Researcher: How does a small protein grip a site that combines an exposed strand edge, charged arginines and a patch of nonpolar surface? The target is the hydrogen peroxide-inducible genes activator from Lachnospiraceae, possibly one domain of it, and the binder is a 72-residue minibinder.

The target sequence is: MNWNQLQYVLTIVQEKNITKAAQKLYLSQPSLSMSLKNLEEELGVEIFERKKGVLELTYAGELFCHWAEDSLRSKQILSDQLSDISSNARHKIRLGISPHRSLILLPDVLTDFYKTADNCDLQIVEEPTYLLREMLEDDQLDLIIDVPHPDTINYQSELVAREQILLAAPKAMDKQLQKNLTLDGSLRLTADLKAPFILLTEKQIIGQISQRIFETSNFRPLTSITCSNIDTALTLVARGLGICFAPEVFVWQERFADHISYYPINNYRDTRQICLVYRKNHYLNQHLLLLLDIFRRKIPSLYQH

The starting binder is: MIPTFEEAEKVFDRVAKEHGIDPDSLEITLLVVDEGDRTKLPLTIWYKGKRYDIHAYTLEEFEEKVNEVLSQ

A model of the two together, with the target as the first chain:
Amino acid sequence: MNWNQLQYVLTIVQEKNITKAAQKLYLSQPSLSMSLKNLEEELGVEIFERKKGVLELTYAGELFCHWAEDSLRSKQILSDQLSDISSNARHKIRLGISPHRSLILLPDVLTDFYKTADNCDLQIVEEPTYLLREMLEDDQLDLIIDVPHPDTINYQSELVAREQILLAAPKAMDKQLQKNLTLDGSLRLTADLKAPFILLTEKQIIGQISQRIFETSNFRPLTSITCSNIDTALTLVARGLGICFAPEVFVWQERFADHISYYPINNYRDTRQICLVYRKNHYLNQHLLLLLDIFRRKIPSLYQH
Amino acid sequence: MIPTFEEAEKVFDRVAKEHGIDPDSLEITLLVVDEGDRTKLPLTIWYKGKRYDIHAYTLEEFEEKVNEVLSQ
Repeated sequence: MNWNQLQYVLTIVQEKNITKAAQKLYLSQPSLSMSLKNLEEELGVEIFERKKGVLELTYAGELFCHWAEDSLRSKQILSDQLSDISSNARHKIRLGISPHRSLILLPDVLTDFYKTADNCDLQIVEEPTYLLREMLEDDQLDLIIDVPHPDTINYQSELVAREQILLAAPKAMDKQLQKNLTLDGSLRLTADLKAPFILLTEKQIIGQISQRIFETSNFRPLTSITCSNIDTALTLVARGLGICFAPEVFVWQERFADHISYYPINNYRDTRQICLVYRKNHYLNQHLLLLLDIFRRKIPSLYQH
Repeated sequence: MIPTFEEAEKVFDRVAKEHGIDPDSLEITLLVVDEGDRTKLPLTIWYKGKRYDIHAYTLEEFEEKVNEVLSQ
């Protein structure tokens, strides 16, 4: 049994198709199939079975895959430890972050990081929370910057900031919105608010928040546009097409400063956490430790206004 | 008799502290909603990997339900 065979099995599971797995591994299908058969003969068990033409894991296959994942992770930890000893090692950090947070948080952090880091490649993956979480769970990422991971046993979720959700409205609507405005500058979401809304899909945290507000309140927007990208939504707000829910970090973006007013939501508290999220038993090499330290220093200051 | 948002926040913060929890460490969504004839206090809490959705109409009911979640 060799390390390549562990990866071959895990790739077959991921693709659910031997031909596609062979393509991804740059192997012929007969070569991959023969390697699998040789492994099963050595182990004395079948890892896969066919049920109605569909390739599925056996119980033995499930045990093997769990062990294979742990073994490949342990091997990677050793490789990382040995690389920290070698002065010529080239490290790679795989960072997951939402697109809007990437644009706002990363430039200053990475500028500081590369002042001292050498021999480190950084891969930035920009996806919604559910995909970033899947990638972290599949060991495709080393770190994500996101809401806390629900599994507190296997994952560290280190709080670095809290982010409020605001209403973003065209500045042209400021006078119209005065009747919904409280003395402290927050906006009431009451039935007399007659403005169209630009909503995000429920696959995104912002979309989920808006849906919960609508489900639990007497507020229903007059009309709506639905999109999947907060930058698109804010651009439409800037053109006067409606109001959207937006993370507070957008208050600091200059490109909207002349066209959008941001309002706190009245009688609303959302303690959305921004966390550094990583697997608890993940080896934190010296470059990752440096990056984490810079995040710990810079992210809180962006949210303290 | 009619709960305010500030009173609901104070109750939540106090109950969390009584459980030994920093209230700012909990991921929550708290609203105060005027239904015309009464005021509703909907709260979502993510606690120990689970989502809890509670609804209350009085501060006493709100406190009881928050305690129930944080006692899990």

Modeller: The structures and binding effects here come from prediction, not measurement. Initially, the binder's first strand pairs with the backbone of target N267, R269 and T271. Binder E9, D13 and D24 form salt bridges with target R269, while the second strand meets the target helix bearing R212 and T216.

Researcher: Should the F5Q+R51E candidate be considered a downgrade from the start?

Modeller: Yes, a predicted downgrade, with no reliable bound arrangement. Binder F5, in the first helix, normally rests against target N267, Y268 and R269, and glutamine removes its ring. In the third strand, R51E could relieve repulsion with target R212, but any benefit is hidden in this pairing. The start remains the working design.

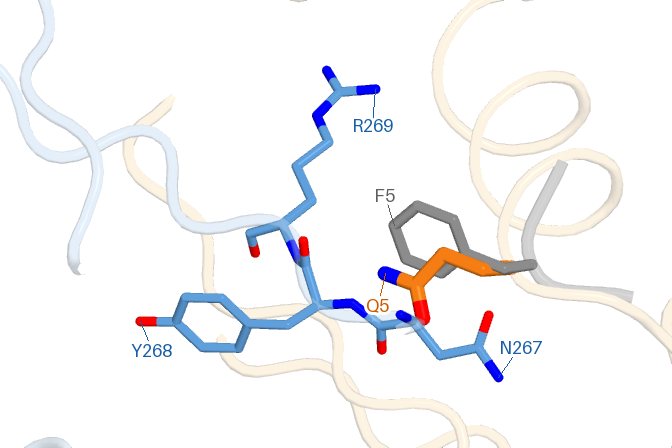
F5Q is overlaid on the earlier pose beside target N267, Y268 and R269, with the old side chain gray, the new one orange and target residues blue. Each close-up shows one of several predicted models, with close polar atoms joined by dashes; some don't hold up in repeat predictions, and the text doesn't count them.

Researcher: Where does D13Y+S25P+L26H+G49L stand relative to the working design?

Modeller: Behind it in predicted binding, and its placement is uncertain. Tyrosine cannot replace binder D13's salt bridge to target R269, and proline may distort the loop where binder S25 hydrogen-bonds to target Q273. Binder L26 and G49 only graze the target beforehand. No single mutation can be blamed.

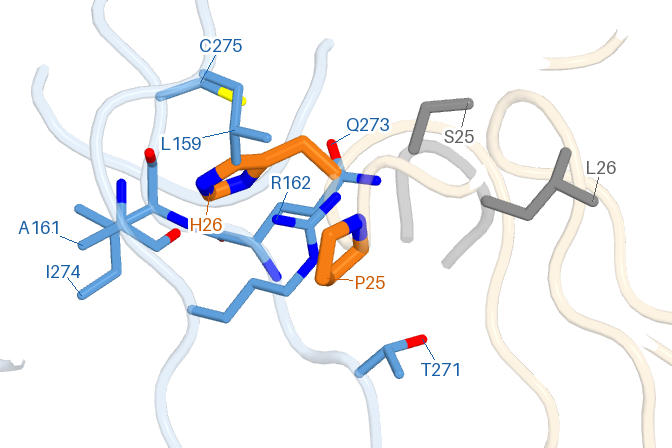
L26H and S25P are overlaid on the earlier pose near target R162, T271 and Q273.

Researcher: Does V32L make this a better binder?

Modeller: Yes, in the predictions it does. Both residues pair their first-strand backbone with target N267 and lie against it. Leucine's longer reach may fit that surface better, though the contacts themselves are unchanged. V32L enters the working design.

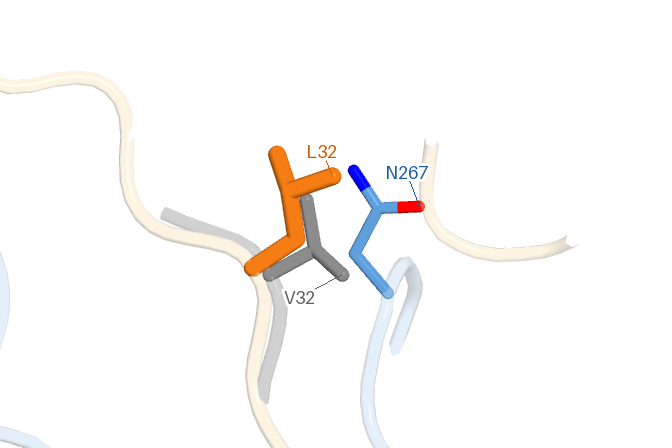
V32L is shown beside target N267.

Researcher: Can you tell me whether I2K+E6P+L31M+V66L improves or worsens binding?

Modeller: It improves predicted binding, and all four mutations carry forward. On the first strand, M31 keeps leucine's contacts with target I213 and Y268 and also reaches T216, plausibly because methionine is longer and more flexible. Binder F12 also settles against target R269. The other three positions make no lasting target contact, but M31's contribution is not isolated.

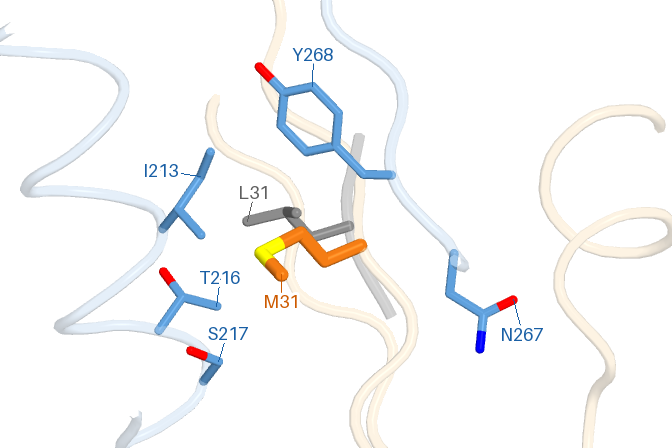
L31M is shown with target I213, T216 and Y268.

Researcher: Is F5Y tolerated without loss of affinity?

Modeller: No, much of the predicted affinity is lost. Tyrosine still touches target N267 and Y268 and adds hydrogen bonds to the backbone of Y268 and R269. However, both it and binder E9 stop packing against target R269. Accommodating the hydroxyl may cost more in fit than the new bonds repay.

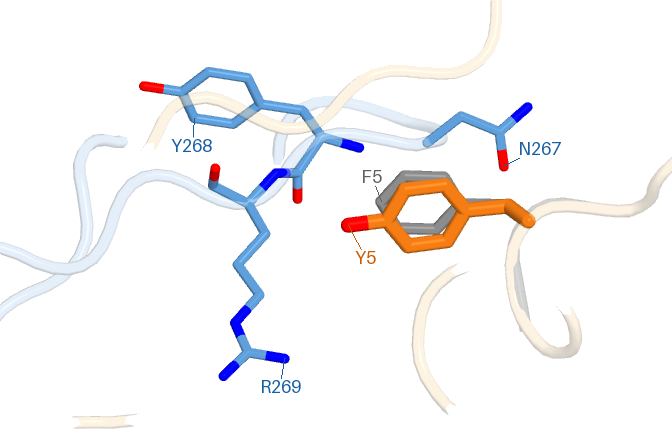
F5Y is shown with target N267, Y268 and R269.

Researcher: Does D24S compromise binding relative to the working design?

Modeller: No, the modelled binding roughly matches it. This loop residue gives up its salt bridge to target R269 but stays against target R162 and gains hydrogen bonds there, which may compensate. The working design keeps D24.

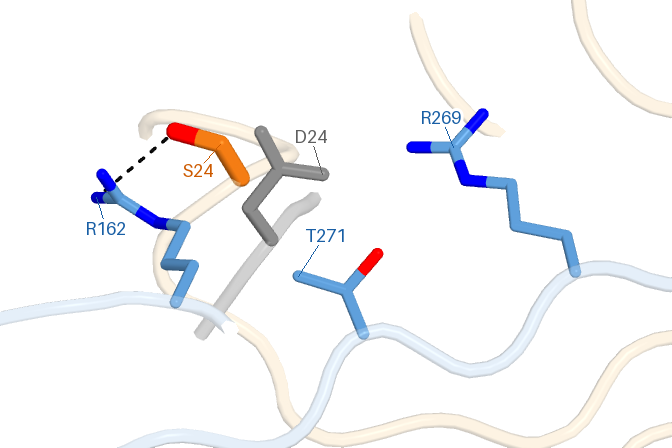
D24S is shown near target R162, R269 and T271.

Researcher: Should L32Y be considered a downgrade?

Modeller: Yes, a large predicted downgrade. Tyrosine retains leucine's backbone pairing and packing with target N267, so the contacts do not explain it. The ring may simply be too bulky for this strand position.

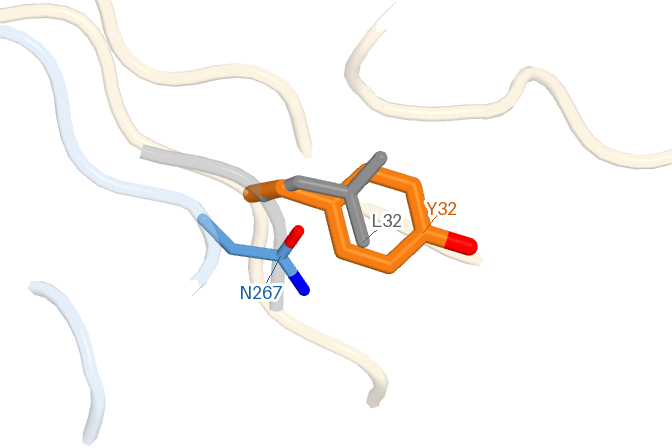
L32Y is shown beside target N267.

Researcher: Where does T29S+L30W+V33F+W46V stand against the working design?

Modeller: Far behind, as modelled. Binder T29 hydrogen-bonds to target R212 and D270 and leans on Y268, whereas serine only brushes them. W46V removes second-strand packing against target R212. The new first-strand rings add contacts, W30 with target R269 and F33 with target T216, but binder E9 and F12 lose their packing against R269. Together, the losses seem to outweigh the added aromatic surface.

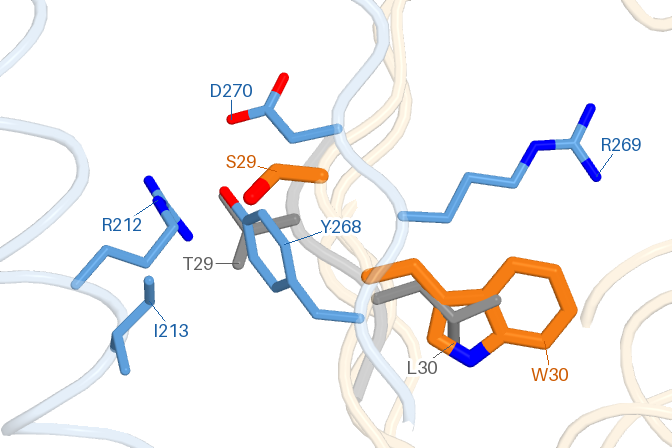
T29S and L30W are shown with target R212, Y268, R269 and D270.

Researcher: Does P42A make this a better binder?

Modeller: Yes, it is predicted to, and it is kept. Proline in the second strand presses against target T216, while alanine hardly reaches it. Elsewhere, binder K40 gains a hydrogen bond to the backbone of target T216 and binder I28 pairs with target T271, although binder F12 eases off target R269. A smaller residue may let the sheet seat better.

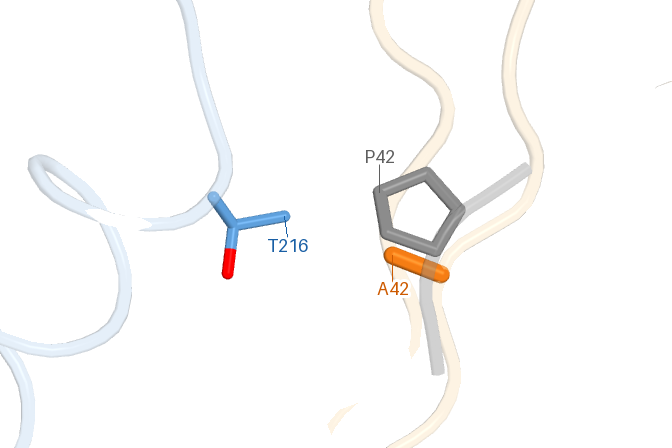
P42A is shown beside target T216.

Researcher: Does F12L+L32F improve or worsen binding?

Modeller: It greatly worsens computed binding. Binder position 12, in the first helix, skims target R269 either way, and F32 keeps the contacts with target N267. Binder K40, however, loses its bond to target T216. This echoes L32Y and suggests that rings suit position 32 poorly, though F12L may contribute.

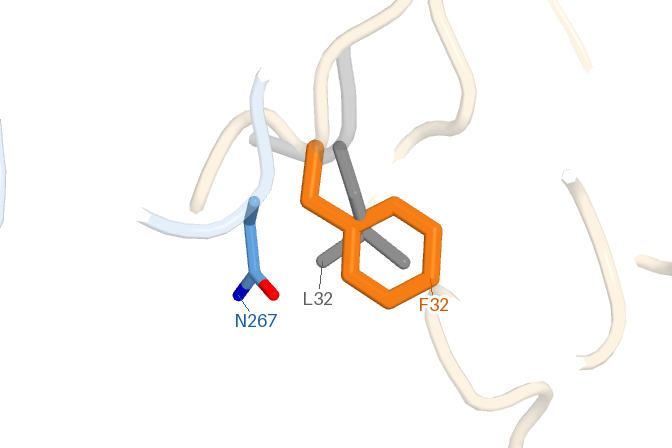
L32F is shown beside target N267.

Researcher: Is D24G+E27Y+L32T+K40A tolerated without loss of affinity?

Modeller: No, predicted affinity falls sharply, and no dependable complex emerges. Glycine removes the binder carboxylate that pairs with target R269, and threonine puts a shorter, polar side chain where leucine meets target N267. Beforehand, binder K40 bonds to target T216, and binder E27 only grazes target T271. Several supports may be weakened at once.

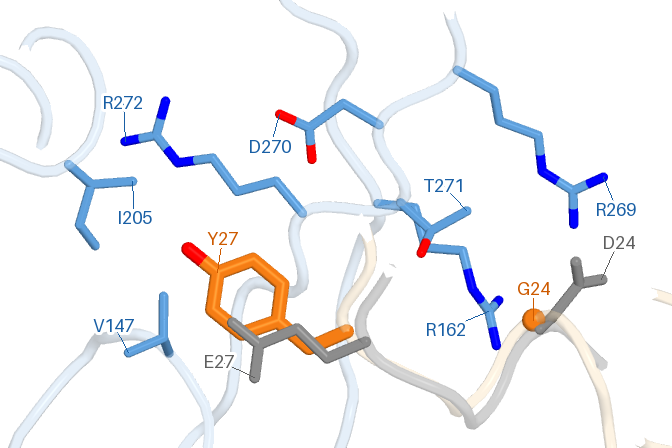
D24G and E27Y are shown near target R162, R269 and T271.

Researcher: Does E9D+I28Y compromise binding?

Modeller: Yes, severely in the prediction. On the first strand, Y28 keeps the backbone bonds to target T271 and adds packing there. In the first helix, the shorter D9 keeps a salt bridge to target R269 but no longer lies along it, and binder D13 and D24 lose their bridges. Preserving charge apparently does not ensure that this acidic cluster holds, though either mutation could be responsible.

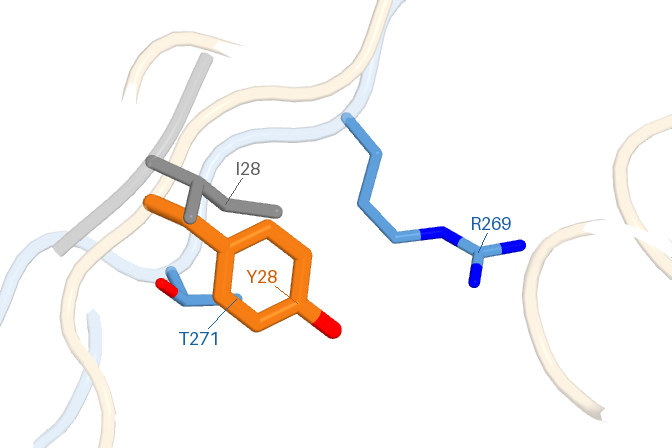
I28Y is shown with target R269 and T271.

Researcher: Should E9R+E27A+L32Q+T44D count as a downgrade?

Modeller: Yes, a steep predicted one, with no trustworthy placement. E9R puts positive charge where the binder had a salt bridge to target R269, so repulsion is plausible. The candidate also changes binder L32 against target N267, T44 against target R212 and E27 at the fringe of target T271, so the cause remains unresolved.

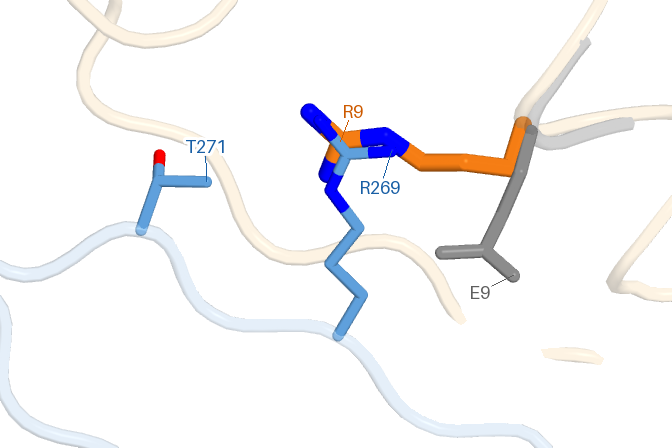
E9R is overlaid on the earlier pose near target R269 and T271.

Researcher: Where does L26V stand relative to the working design?

Modeller: Far behind in predicted binding. This loop residue's backbone hydrogen bond moves from target T271 to Q273. Binder T29 gains a bond to target D270, but target R269 loses its packing with binder E9 and its bridges to D13 and D24. A shifted loop may unsettle the acidic cluster.

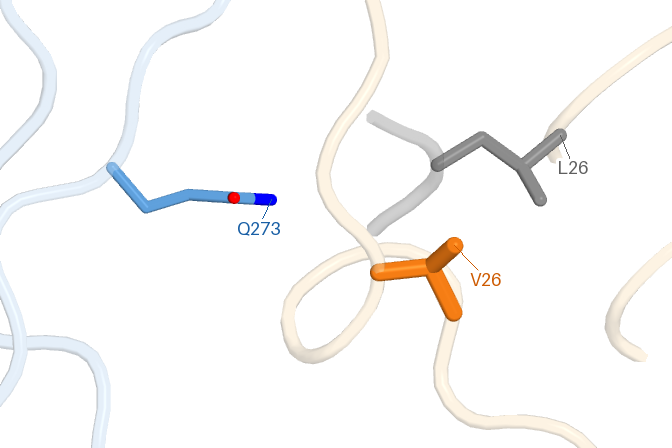
L26V is shown beside target Q273.

Researcher: Does A8Q+L26V make this a better binder?

Modeller: Yes, it is predicted to, and both mutations are kept. V26 gives up the backbone bond to target T271 and only skims T271 and Q273. This time the salt bridges survive, and binder L30 gains packing against target R269. Since L26V alone fares badly, A8Q makes the difference in this background. Yet position 8, in the first helix, has no steady target contact before or after, so its effect is presumably indirect.

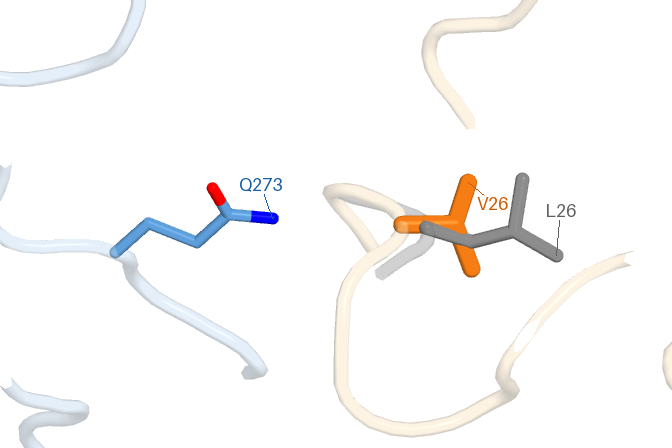
L26V is shown beside target Q273 in the A8Q+L26V candidate.

Researcher: Does D24E+V26P+V33H+E35W improve or worsen binding?

Modeller: It worsens predicted binding greatly and leaves the bound geometry uncertain. Glutamate lengthens the binder side chain between target R162 and R269, proline constrains the same loop, and histidine replaces a compact valine against target T216 and S217. Binder E35 has only a glancing contact with target N218 to lose. Their effects cannot be separated.

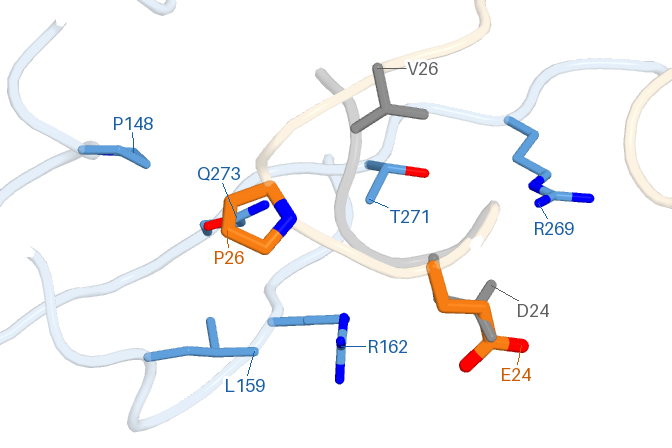
D24E and V26P are overlaid on the earlier pose near target R162, R269, T271 and Q273.

Researcher: Is A42I tolerated without loss of affinity?

Modeller: No, expected affinity drops heavily, with no convincing docked arrangement. Alanine's light touch on target T216 might suggest room to fill, but both proline and isoleucine fare worse. A bulky, branched residue may hold the binder's sheet away from the target helix.

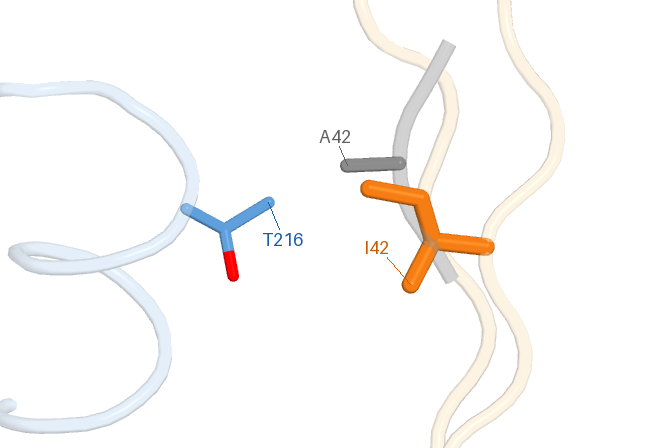
A42I is shown beside target T216.

Researcher: Which design is best overall?

Modeller: The one carrying I2K+E6P+A8Q+L26V+L31M+V32L+P42A+V66L. It is predicted to bind far better than the start, with a confidently modelled interface.

Its sequence is: MKPTFPEQEKVFDRVAKEHGIDPDSVEITLMLVDEGDRTKLALTIWYKGKRYDIHAYTLEEFEEKLNEVLSQ

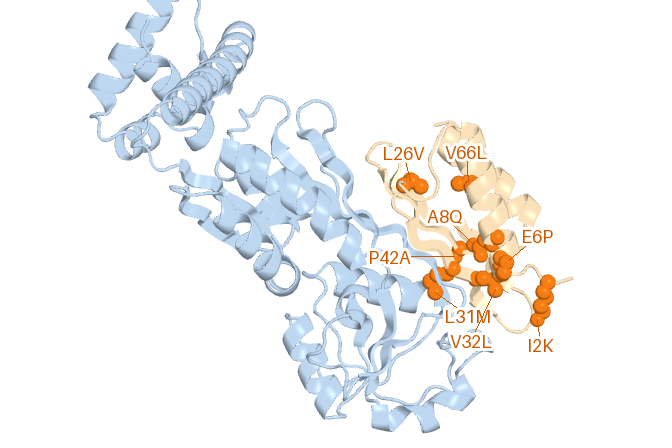
The final complex shows the target in pale blue and the binder in pale orange, with side chains that differ from the start as orange spheres.

Researcher: What does this target want from a binder?

Modeller: The predictions favor a strand whose backbone, at binder I28, L30 and L32, pairs with target T271, R269 and N267. Around target R269, they favor phenylalanine at binder position 5 and the acids E9, D13 and D24, although serine serves about as well at 24. Against the target helix, the preferred binder offers flexible, nonpolar M31, compact V33 and small A42, with K40 bonding to target T216 and with T29, T44 and W46 meeting target R212.

At binder position 32 they favor leucine over valine or an aromatic ring, and valine at 26 is favored only alongside Q8. They argue against tyrosine at 5, bulk at 42 and changes that strip several contacts from target R269, even when those changes add hydrogen bonds or packing elsewhere.